Editing a nanobody against a Tll0287-like domain-containing protein

The target is a Tll0287-like domain-containing protein from an unclassified Idiomarina.

Target sequence: MRMLILMLVLLPIISYGAEENDRSNEDFRSAAMLLGVELKSVLMTTIQKDGYIKAVDVCNHEAPEIASKVTETTGLNVGRTSLRVRNPANSPTEEQKQVLREFETRWRTTQANPPETSYVDKEGNTVWMKAIVMQPQCVACHGANLAPALKKEILSRYPKDEAIDFQPGQLRGAFVVTSK

Starting nanobody, numbered sequentially rather than by an antibody scheme: QVQLQESGGGLVQAGGSLRLSCAASGRTFGILAMGWFRQAPGKEREFVATIRVITGSTYYTDSVKGRFTISRDNAKNTVYLQMNSLKPDDTAVYYCAAAILTFDDYGSPEEYDYWGQGTQVTVSS

Predicted starting complex, target first:
Amino acid sequence: MRMLILMLVLLPIISYGAEENDRSNEDFRSAAMLLGVELKSVLMTTIQKDGYIKAVDVCNHEAPEIASKVTETTGLNVGRTSLRVRNPANSPTEEQKQVLREFETRWRTTQANPPETSYVDKEGNTVWMKAIVMQPQCVACHGANLAPALKKEILSRYPKDEAIDFQPGQLRGAFVVTSK
Amino acid sequence: QVQLQESGGGLVQAGGSLRLSCAASGRTFGILAMGWFRQAPGKEREFVATIRVITGSTYYTDSVKGRFTISRDNAKNTVYLQMNSLKPDDTAVYYCAAAILTFDDYGSPEEYDYWGQGTQVTVSS
Repeated sequence: MRMLILMLVLLPIISYGAEENDRSNEDFRSAAMLLGVELKSVLMTTIQKDGYIKAVDVCNHEAPEIASKVTETTGLNVGRTSLRVRNPANSPTEEQKQVLREFETRWRTTQANPPETSYVDKEGNTVWMKAIVMQPQCVACHGANLAPALKKEILSRYPKDEAIDFQPGQLRGAFVVTSK
Repeated sequence: QVQLQESGGGLVQAGGSLRLSCAASGRTFGILAMGWFRQAPGKEREFVATIRVITGSTYYTDSVKGRFTISRDNAKNTVYLQMNSLKPDDTAVYYCAAAILTFDDYGSPEEYDYWGQGTQVTVSS
């Protein structure tokens, strides 16, 4: 009498399906982190080597190139925005302005973790945003007391600059990641 | 979640060349850097070379500068270590490593989140 051992196909389960939304958010966070880490690395290296005035020039020319390379690597459109921009090309949409104002409110009241959210825009694209909080190293270029020569250089390249008078711990802006 | 597979190790005479390959598979999204470490018998694992994925910036330990070249094929998630003018002191197990979370100190093993199983390189005199 042969007992048939029914091999239960162990579904590697189960939790895979439930977590795919979570993995999409991880991809958005990873893409934003790639941009943030690489921009910081280039900026800090330039400041150490050539000083803050040269760093404005490098940021003006290299930041878009790094964002483009992150987009090529990830297949996600990655950028940054703020209610007060230095580069007008980073100006927020009306939907993004609403998110930034909500982030300011949430961040002002809790200051636990930088807020993030996702939504579907008017064109049907998934948009993910995460707050960027002012760090101490940002104060030289975005604080209240910029060196006069640096301020002159910034305004020569960004005559409509609004990205000053930030203090550490304030909302600086947000990462914006859009699925294609 | 990331798997790293090294290849290209072997036995070579001093003055010879080898090319190591490391293929990344699995969830490779968001890799900040990929690099190589080596460990000789009785010694600690030491940094050899690394490359940043987005910018392509490369870093080398002093003892290999001018002899070794790290490169990456972005389309294949594969890094290579071209090793020229090999010396007996280059004999070691070579490990591929990948950084996902942070990358501030490229020479520190603690910066790397995933590791390959290693490939033996033996340089005879």

All structures and effects on binding here are computed predictions, not measurements.

The first mutant changes binder phenylalanine 29 to leucine, and the edit is predicted to help binding. In CDR1, Phe29 rests against target Asp27, Ser30, Ala31, Thr74 and Leu76, whereas leucine keeps only Asp27, Ser30 and Thr74. The smaller side chain may fit this largely polar patch more comfortably, though the contacts alone do not explain the gain. This mutant becomes the parent sequence, the design on which further edits are made.

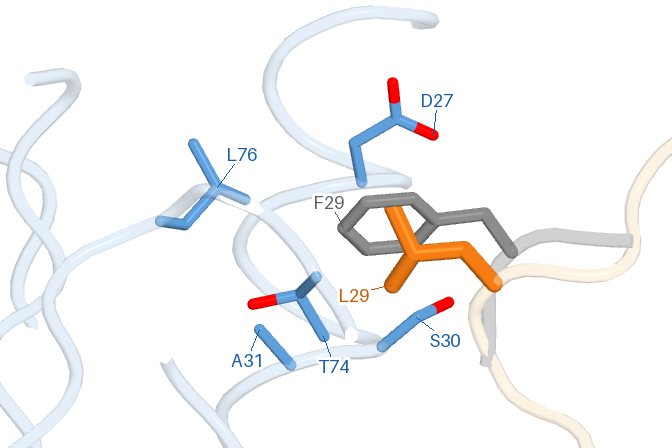
Phenylalanine 29 to leucine, with the old side chain gray, the new one orange, and target Asp27, Ser30, Ala31, Thr74 and Leu76 blue. Each close-up shows one of several predicted models, with close polar atoms joined by dashes; only those that persist from model to model count as bonds in the text.

A mutant combining leucine 29 to isoleucine with arginine 52 to tyrosine is set against the parent sequence, and its predicted binding is inferior. Ile29 retains only target Thr74. In CDR2, Tyr52 trades arginine's salt bridge to target Glu38 for packing against Val37, Glu38 and Ser41. The binder shifts, its Leu32 leaving target Val37 for Met33 and its Val53 and Ile54 gaining backbone hydrogen bonds to Glu38. Neither edit can be blamed alone, and both are dropped.

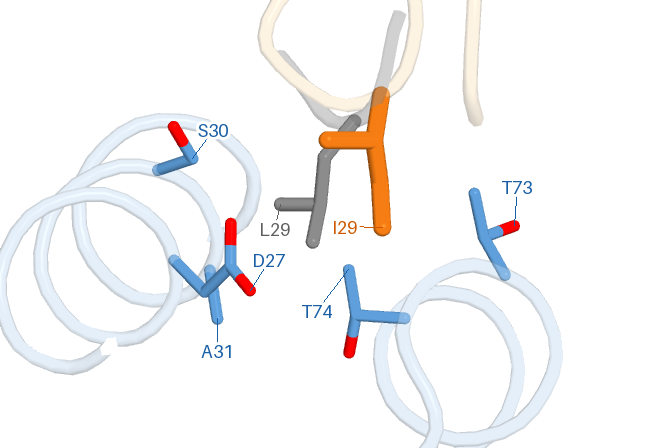
Leucine 29 to isoleucine, beside target Asp27, Ser30, Ala31, Thr73 and Thr74.

Carrying arginine 52 to histidine and isoleucine 54 to tyrosine, the binder is severely impaired in predicted binding. In the parent sequence, Arg52 pairs with target Glu38, and Ile54 nestles among target Leu34, Glu38, Lys69, Val70 and Thr73. The mutant cannot be placed reliably, so its contacts are unknown. Tyrosine may be too bulky for that niche between helices, but the histidine could also contribute.

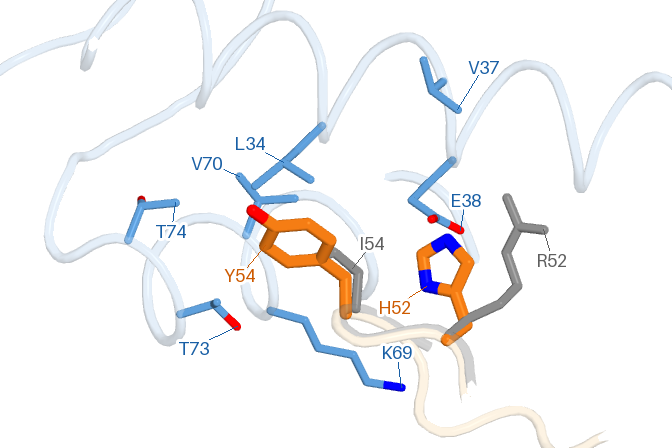
Arginine 52 to histidine and isoleucine 54 to tyrosine, laid onto the parent's pose near target Leu34, Val37, Glu38, Val70 and Thr73.

In terms of modelled binding, tyrosine 112 to arginine is a step backward from the parent sequence. Neither side chain at this CDR3 position holds a lasting contact with the target. Yet the pose moves, bringing binder Leu101 against target Met33 and binder Phe103 against target Arg29 and Ser30. The effect may be indirect, through the shape of the loop.

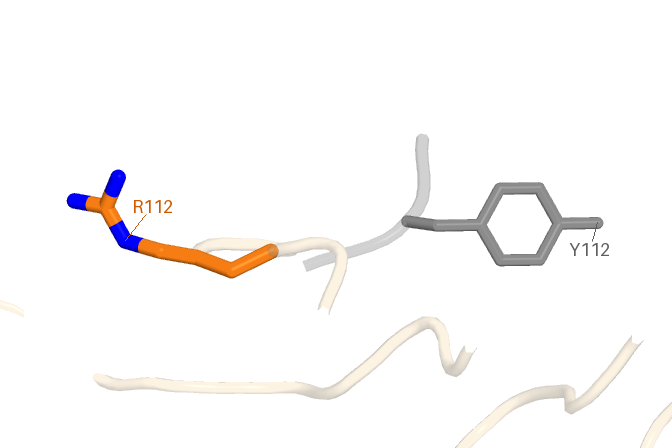
Tyrosine 112 to arginine, with the old binder laid onto the new pose and no target residue close enough to draw.

Introduced into the parent sequence, arginine 52 to lysine produces a computed loss in binding. Lysine preserves the salt bridge to target Glu38 and adds a hydrogen bond to target Ser41, so the contacts do not account for the result. Conserving a charge does not guarantee an equivalent side chain.

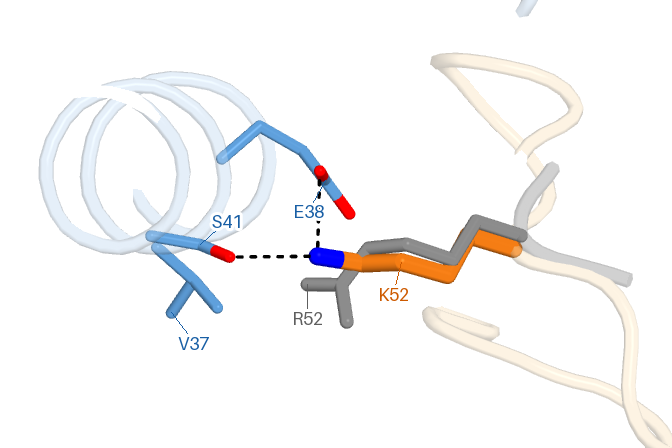
Arginine 52 to lysine, beside target Val37, Glu38 and Ser41.

For tyrosine 114 to lysine, the predicted outcome is a loss of affinity. This CDR3 position has no persistent partner on the target before or after the edit, so the contacts offer no explanation. The aromatic ring might support the nanobody's own structure, and the parent sequence keeps it.

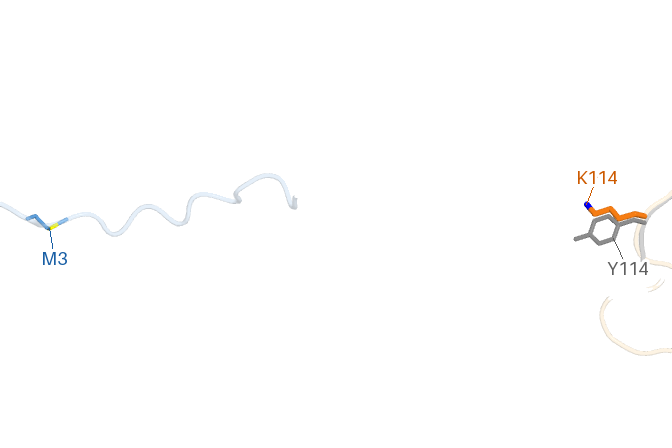
Tyrosine 114 to lysine, with target Met3.

Changing tyrosine 112 to valine seems, in the prediction, to hurt binding. Like tyrosine, valine does not engage the target steadily. The binder shifts so that its Leu101 meets target Val37 and its Phe103 meets target Arg29, while its Leu32 loses target Leu34. A charged and a small hydrophobic replacement both move the pose, which suggests that Tyr112 helps position CDR3.

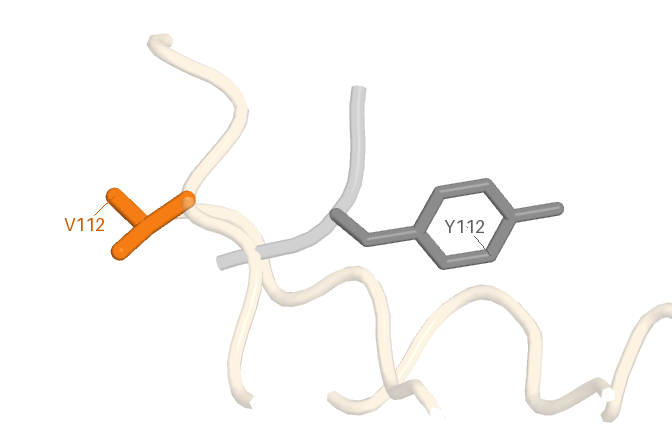
Tyrosine 112 to valine, with the old binder laid onto the new pose and no target residue within drawing range.

Set against the parent sequence, the leucine 32 to phenylalanine mutant is far inferior in computed binding. Leu32, in CDR1, lies against target Leu34 and Val37, a hydrophobic patch on one helix. Phenylalanine keeps only Val37. Both side chains are nonpolar, so shape is the likelier problem: a broad, rigid ring may not settle where leucine does.

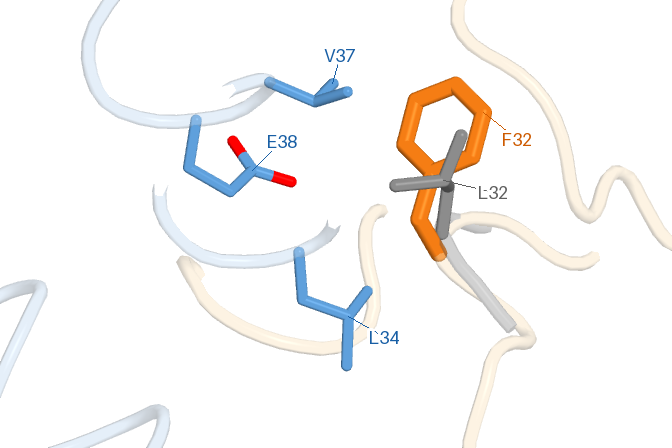
Leucine 32 to phenylalanine, beside target Leu34, Val37 and Glu38.

Carrying arginine 52 to leucine and isoleucine 100 to alanine, the binder is improved in predicted binding. Leu52 gives up the salt bridge and instead leans on target Val37 and Glu38, while position 100 in CDR3 has no stable target contact in either form. As the pose adjusts, binder Val53 gains a backbone hydrogen bond to Glu38, and binder Leu32 moves from target Val37 to Met33. Binder Arg27 swaps a salt bridge with target Glu26 for a hydrogen bond to target Ser30, which binder Leu29 no longer touches.

Leucine plausibly suits the nonpolar surface formed by Val37 and the carbon stem of Glu38, but alanine could be helping indirectly, and no mutant separates the two. Both edits join Leu29 in the new parent sequence.

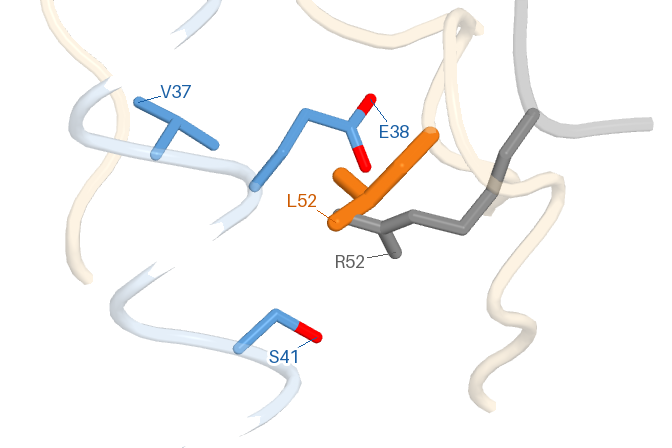
Arginine 52 to leucine, beside target Val37, Glu38 and Ser41.

In terms of expected binding, tyrosine 59 to phenylalanine is neither a clear gain nor a clear loss. Removing the hydroxyl from this CDR2 residue removes its hydrogen bond to target Ser41, which the ring now only grazes. Binder Arg27 regains its salt bridge to target Glu26. Either the hydrogen bond is worth little or the salt bridge offsets its loss, and the parent sequence retains Tyr59.

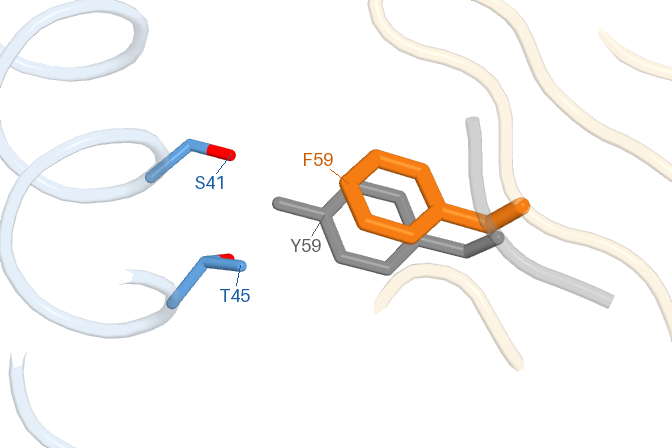
Tyrosine 59 to phenylalanine, beside target Ser41 and Thr45.

Introduced into the parent sequence, leucine 52 to phenylalanine produces a large predicted loss in binding. The ring keeps leucine's contacts with target Val37 and Glu38 and extends to Ser41. Binder Tyr59 gains a hydrogen bond to target Thr45, and binder Arg27 pairs with target Glu26. These additions do not explain the loss. An aromatic ring may fit poorly here, which would agree with the earlier mutant containing Tyr52.

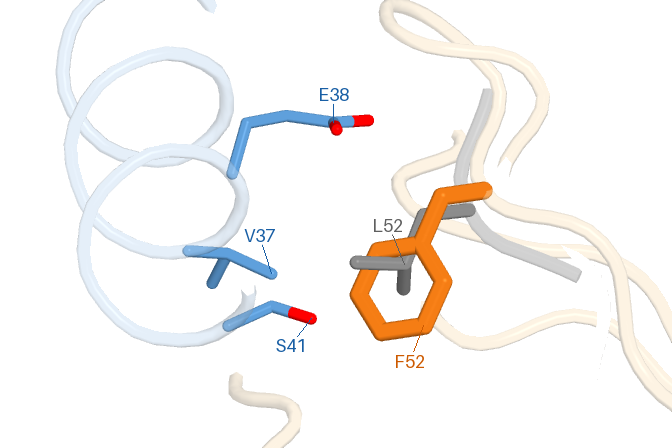
Leucine 52 to phenylalanine, beside target Val37, Glu38 and Ser41.

For isoleucine 54 to histidine, the predicted outcome is a steep loss of affinity. Ile54 fills the space among target Leu34, Glu38, Lys69, Val70 and Thr73 and makes a backbone hydrogen bond to Glu38. With histidine, no dependable bound arrangement emerges. Together with the mutant containing Tyr54, this suggests that the site prefers an aliphatic side chain to a ring bearing polar atoms.

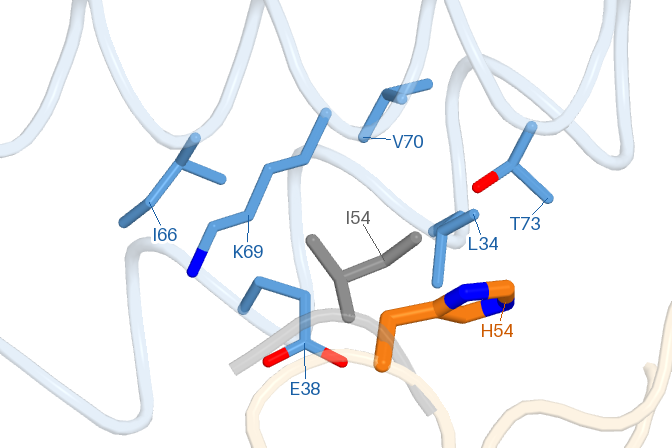
Isoleucine 54 to histidine, with target Leu34, Glu38, Ile66, Lys69, Val70 and Thr73.

Pairing arginine 27 to histidine with isoleucine 31 to phenylalanine, both in CDR1, is predicted to hurt binding. Binder Arg27 forms a salt bridge with target Asp27 and hydrogen bonds to target Ser30 and the Glu26 backbone. Histidine, shorter and mostly neutral, merely brushes target Arg23, and binder Leu29 also loses Asp27. Position 31 only skims target Leu34 with either side chain. The lost polar network is a plausible cause, although the edits are not tested separately.

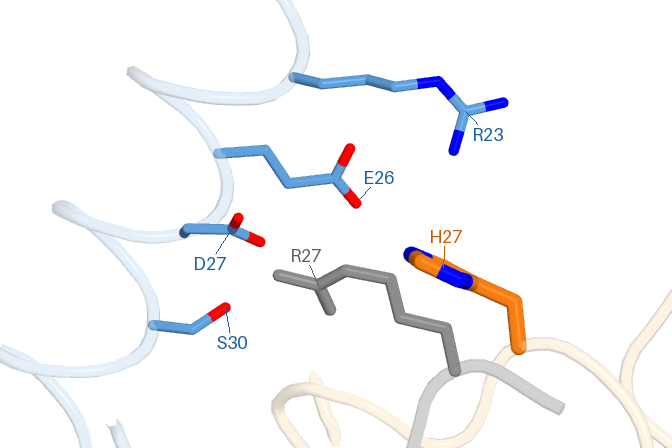
Arginine 27 to histidine, beside target Arg23, Glu26, Asp27 and Ser30.

The phenylalanine 103 to glutamate mutant is compared with the parent sequence, and its modelled binding is far inferior. Phe103, in CDR3, covers target Val37, whereas glutamate finds no steady partner. Binder Thr102 comes against Val37 and binder Asp104 against target Lys40, while binder Arg27 loses its hydrogen bond to the target Glu26 backbone. A carboxylate is costly to remove from water and is probably a poor cover for this nonpolar spot.

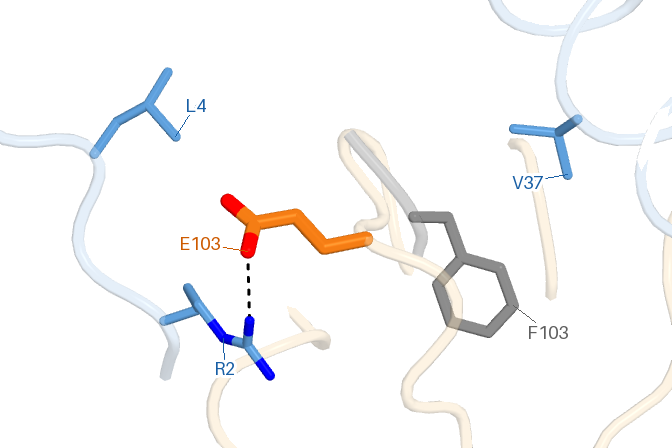
Phenylalanine 103 to glutamate, with target Arg2, Leu4 and Val37.

Carrying leucine 29 to tyrosine and leucine 52 to valine, the binder is greatly impaired in predicted binding. In the parent sequence, Leu29 touches target Asp27 and Thr74, and Leu52 touches target Val37 and Glu38. The mutant has no trustworthy placement to compare. Tyrosine may crowd its site or valine may fall short of its partners, but their effects cannot be separated. Neither edit is kept.

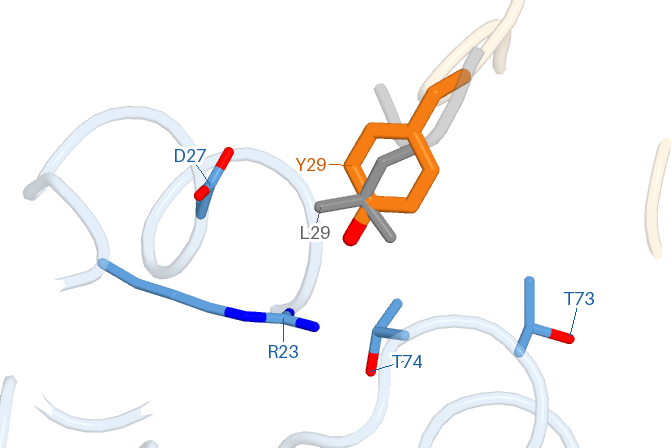
Leucine 29 to tyrosine, with target Arg23, Asp27, Thr73 and Thr74.

The best design overall carries phenylalanine 29 to leucine, arginine 52 to leucine and isoleucine 100 to alanine. It is predicted to bind far better than the starting nanobody, with moderate confidence in the modelled interface.

Final sequence: QVQLQESGGGLVQAGGSLRLSCAASGRTLGILAMGWFRQAPGKEREFVATILVITGSTYYTDSVKGRFTISRDNAKNTVYLQMNSLKPDDTAVYYCAAAALTFDDYGSPEEYDYWGQGTQVTVSS

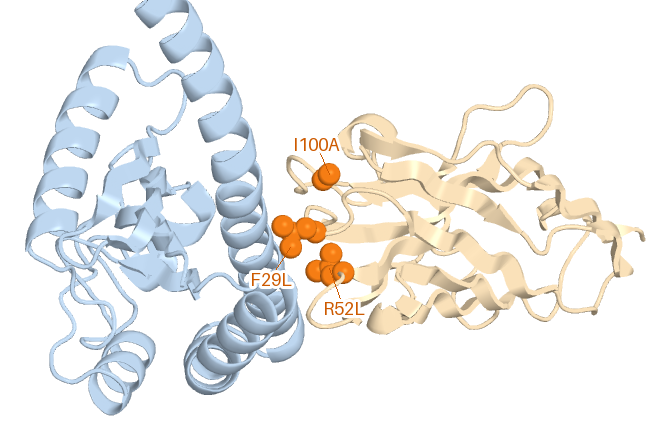
The whole final complex, with the target pale blue, the binder pale orange and the side chains that differ from the start as orange spheres.

The predictions favor a binder that covers target Met33, Leu34, Val37 and Val70 with well-fitted nonpolar side chains: leucine at binder positions 32 and 52, isoleucine at 54 and phenylalanine at 103. The support for Leu52 over arginine comes only in company with Ala100. Leucine is also preferred at 29, against target Asp27 and Thr74.

Polar contacts complete the favored interface. Binder Arg27 engages target Glu26, Asp27 and Ser30, binder residues 53 to 55 make backbone hydrogen bonds to target Glu38, and binder Asp104 pairs with target Lys40, although none of these is tested in isolation. The hydroxyl of binder Tyr59 appears dispensable.

The predictions argue against rings at binder positions 29, 32, 52 and 54, lysine at 52 and glutamate at 103. They also favor keeping binder Tyr112 and Tyr114, even though neither steadily touches the target. On this surface, a side chain's fit appears to matter more than how many neighbors it reaches.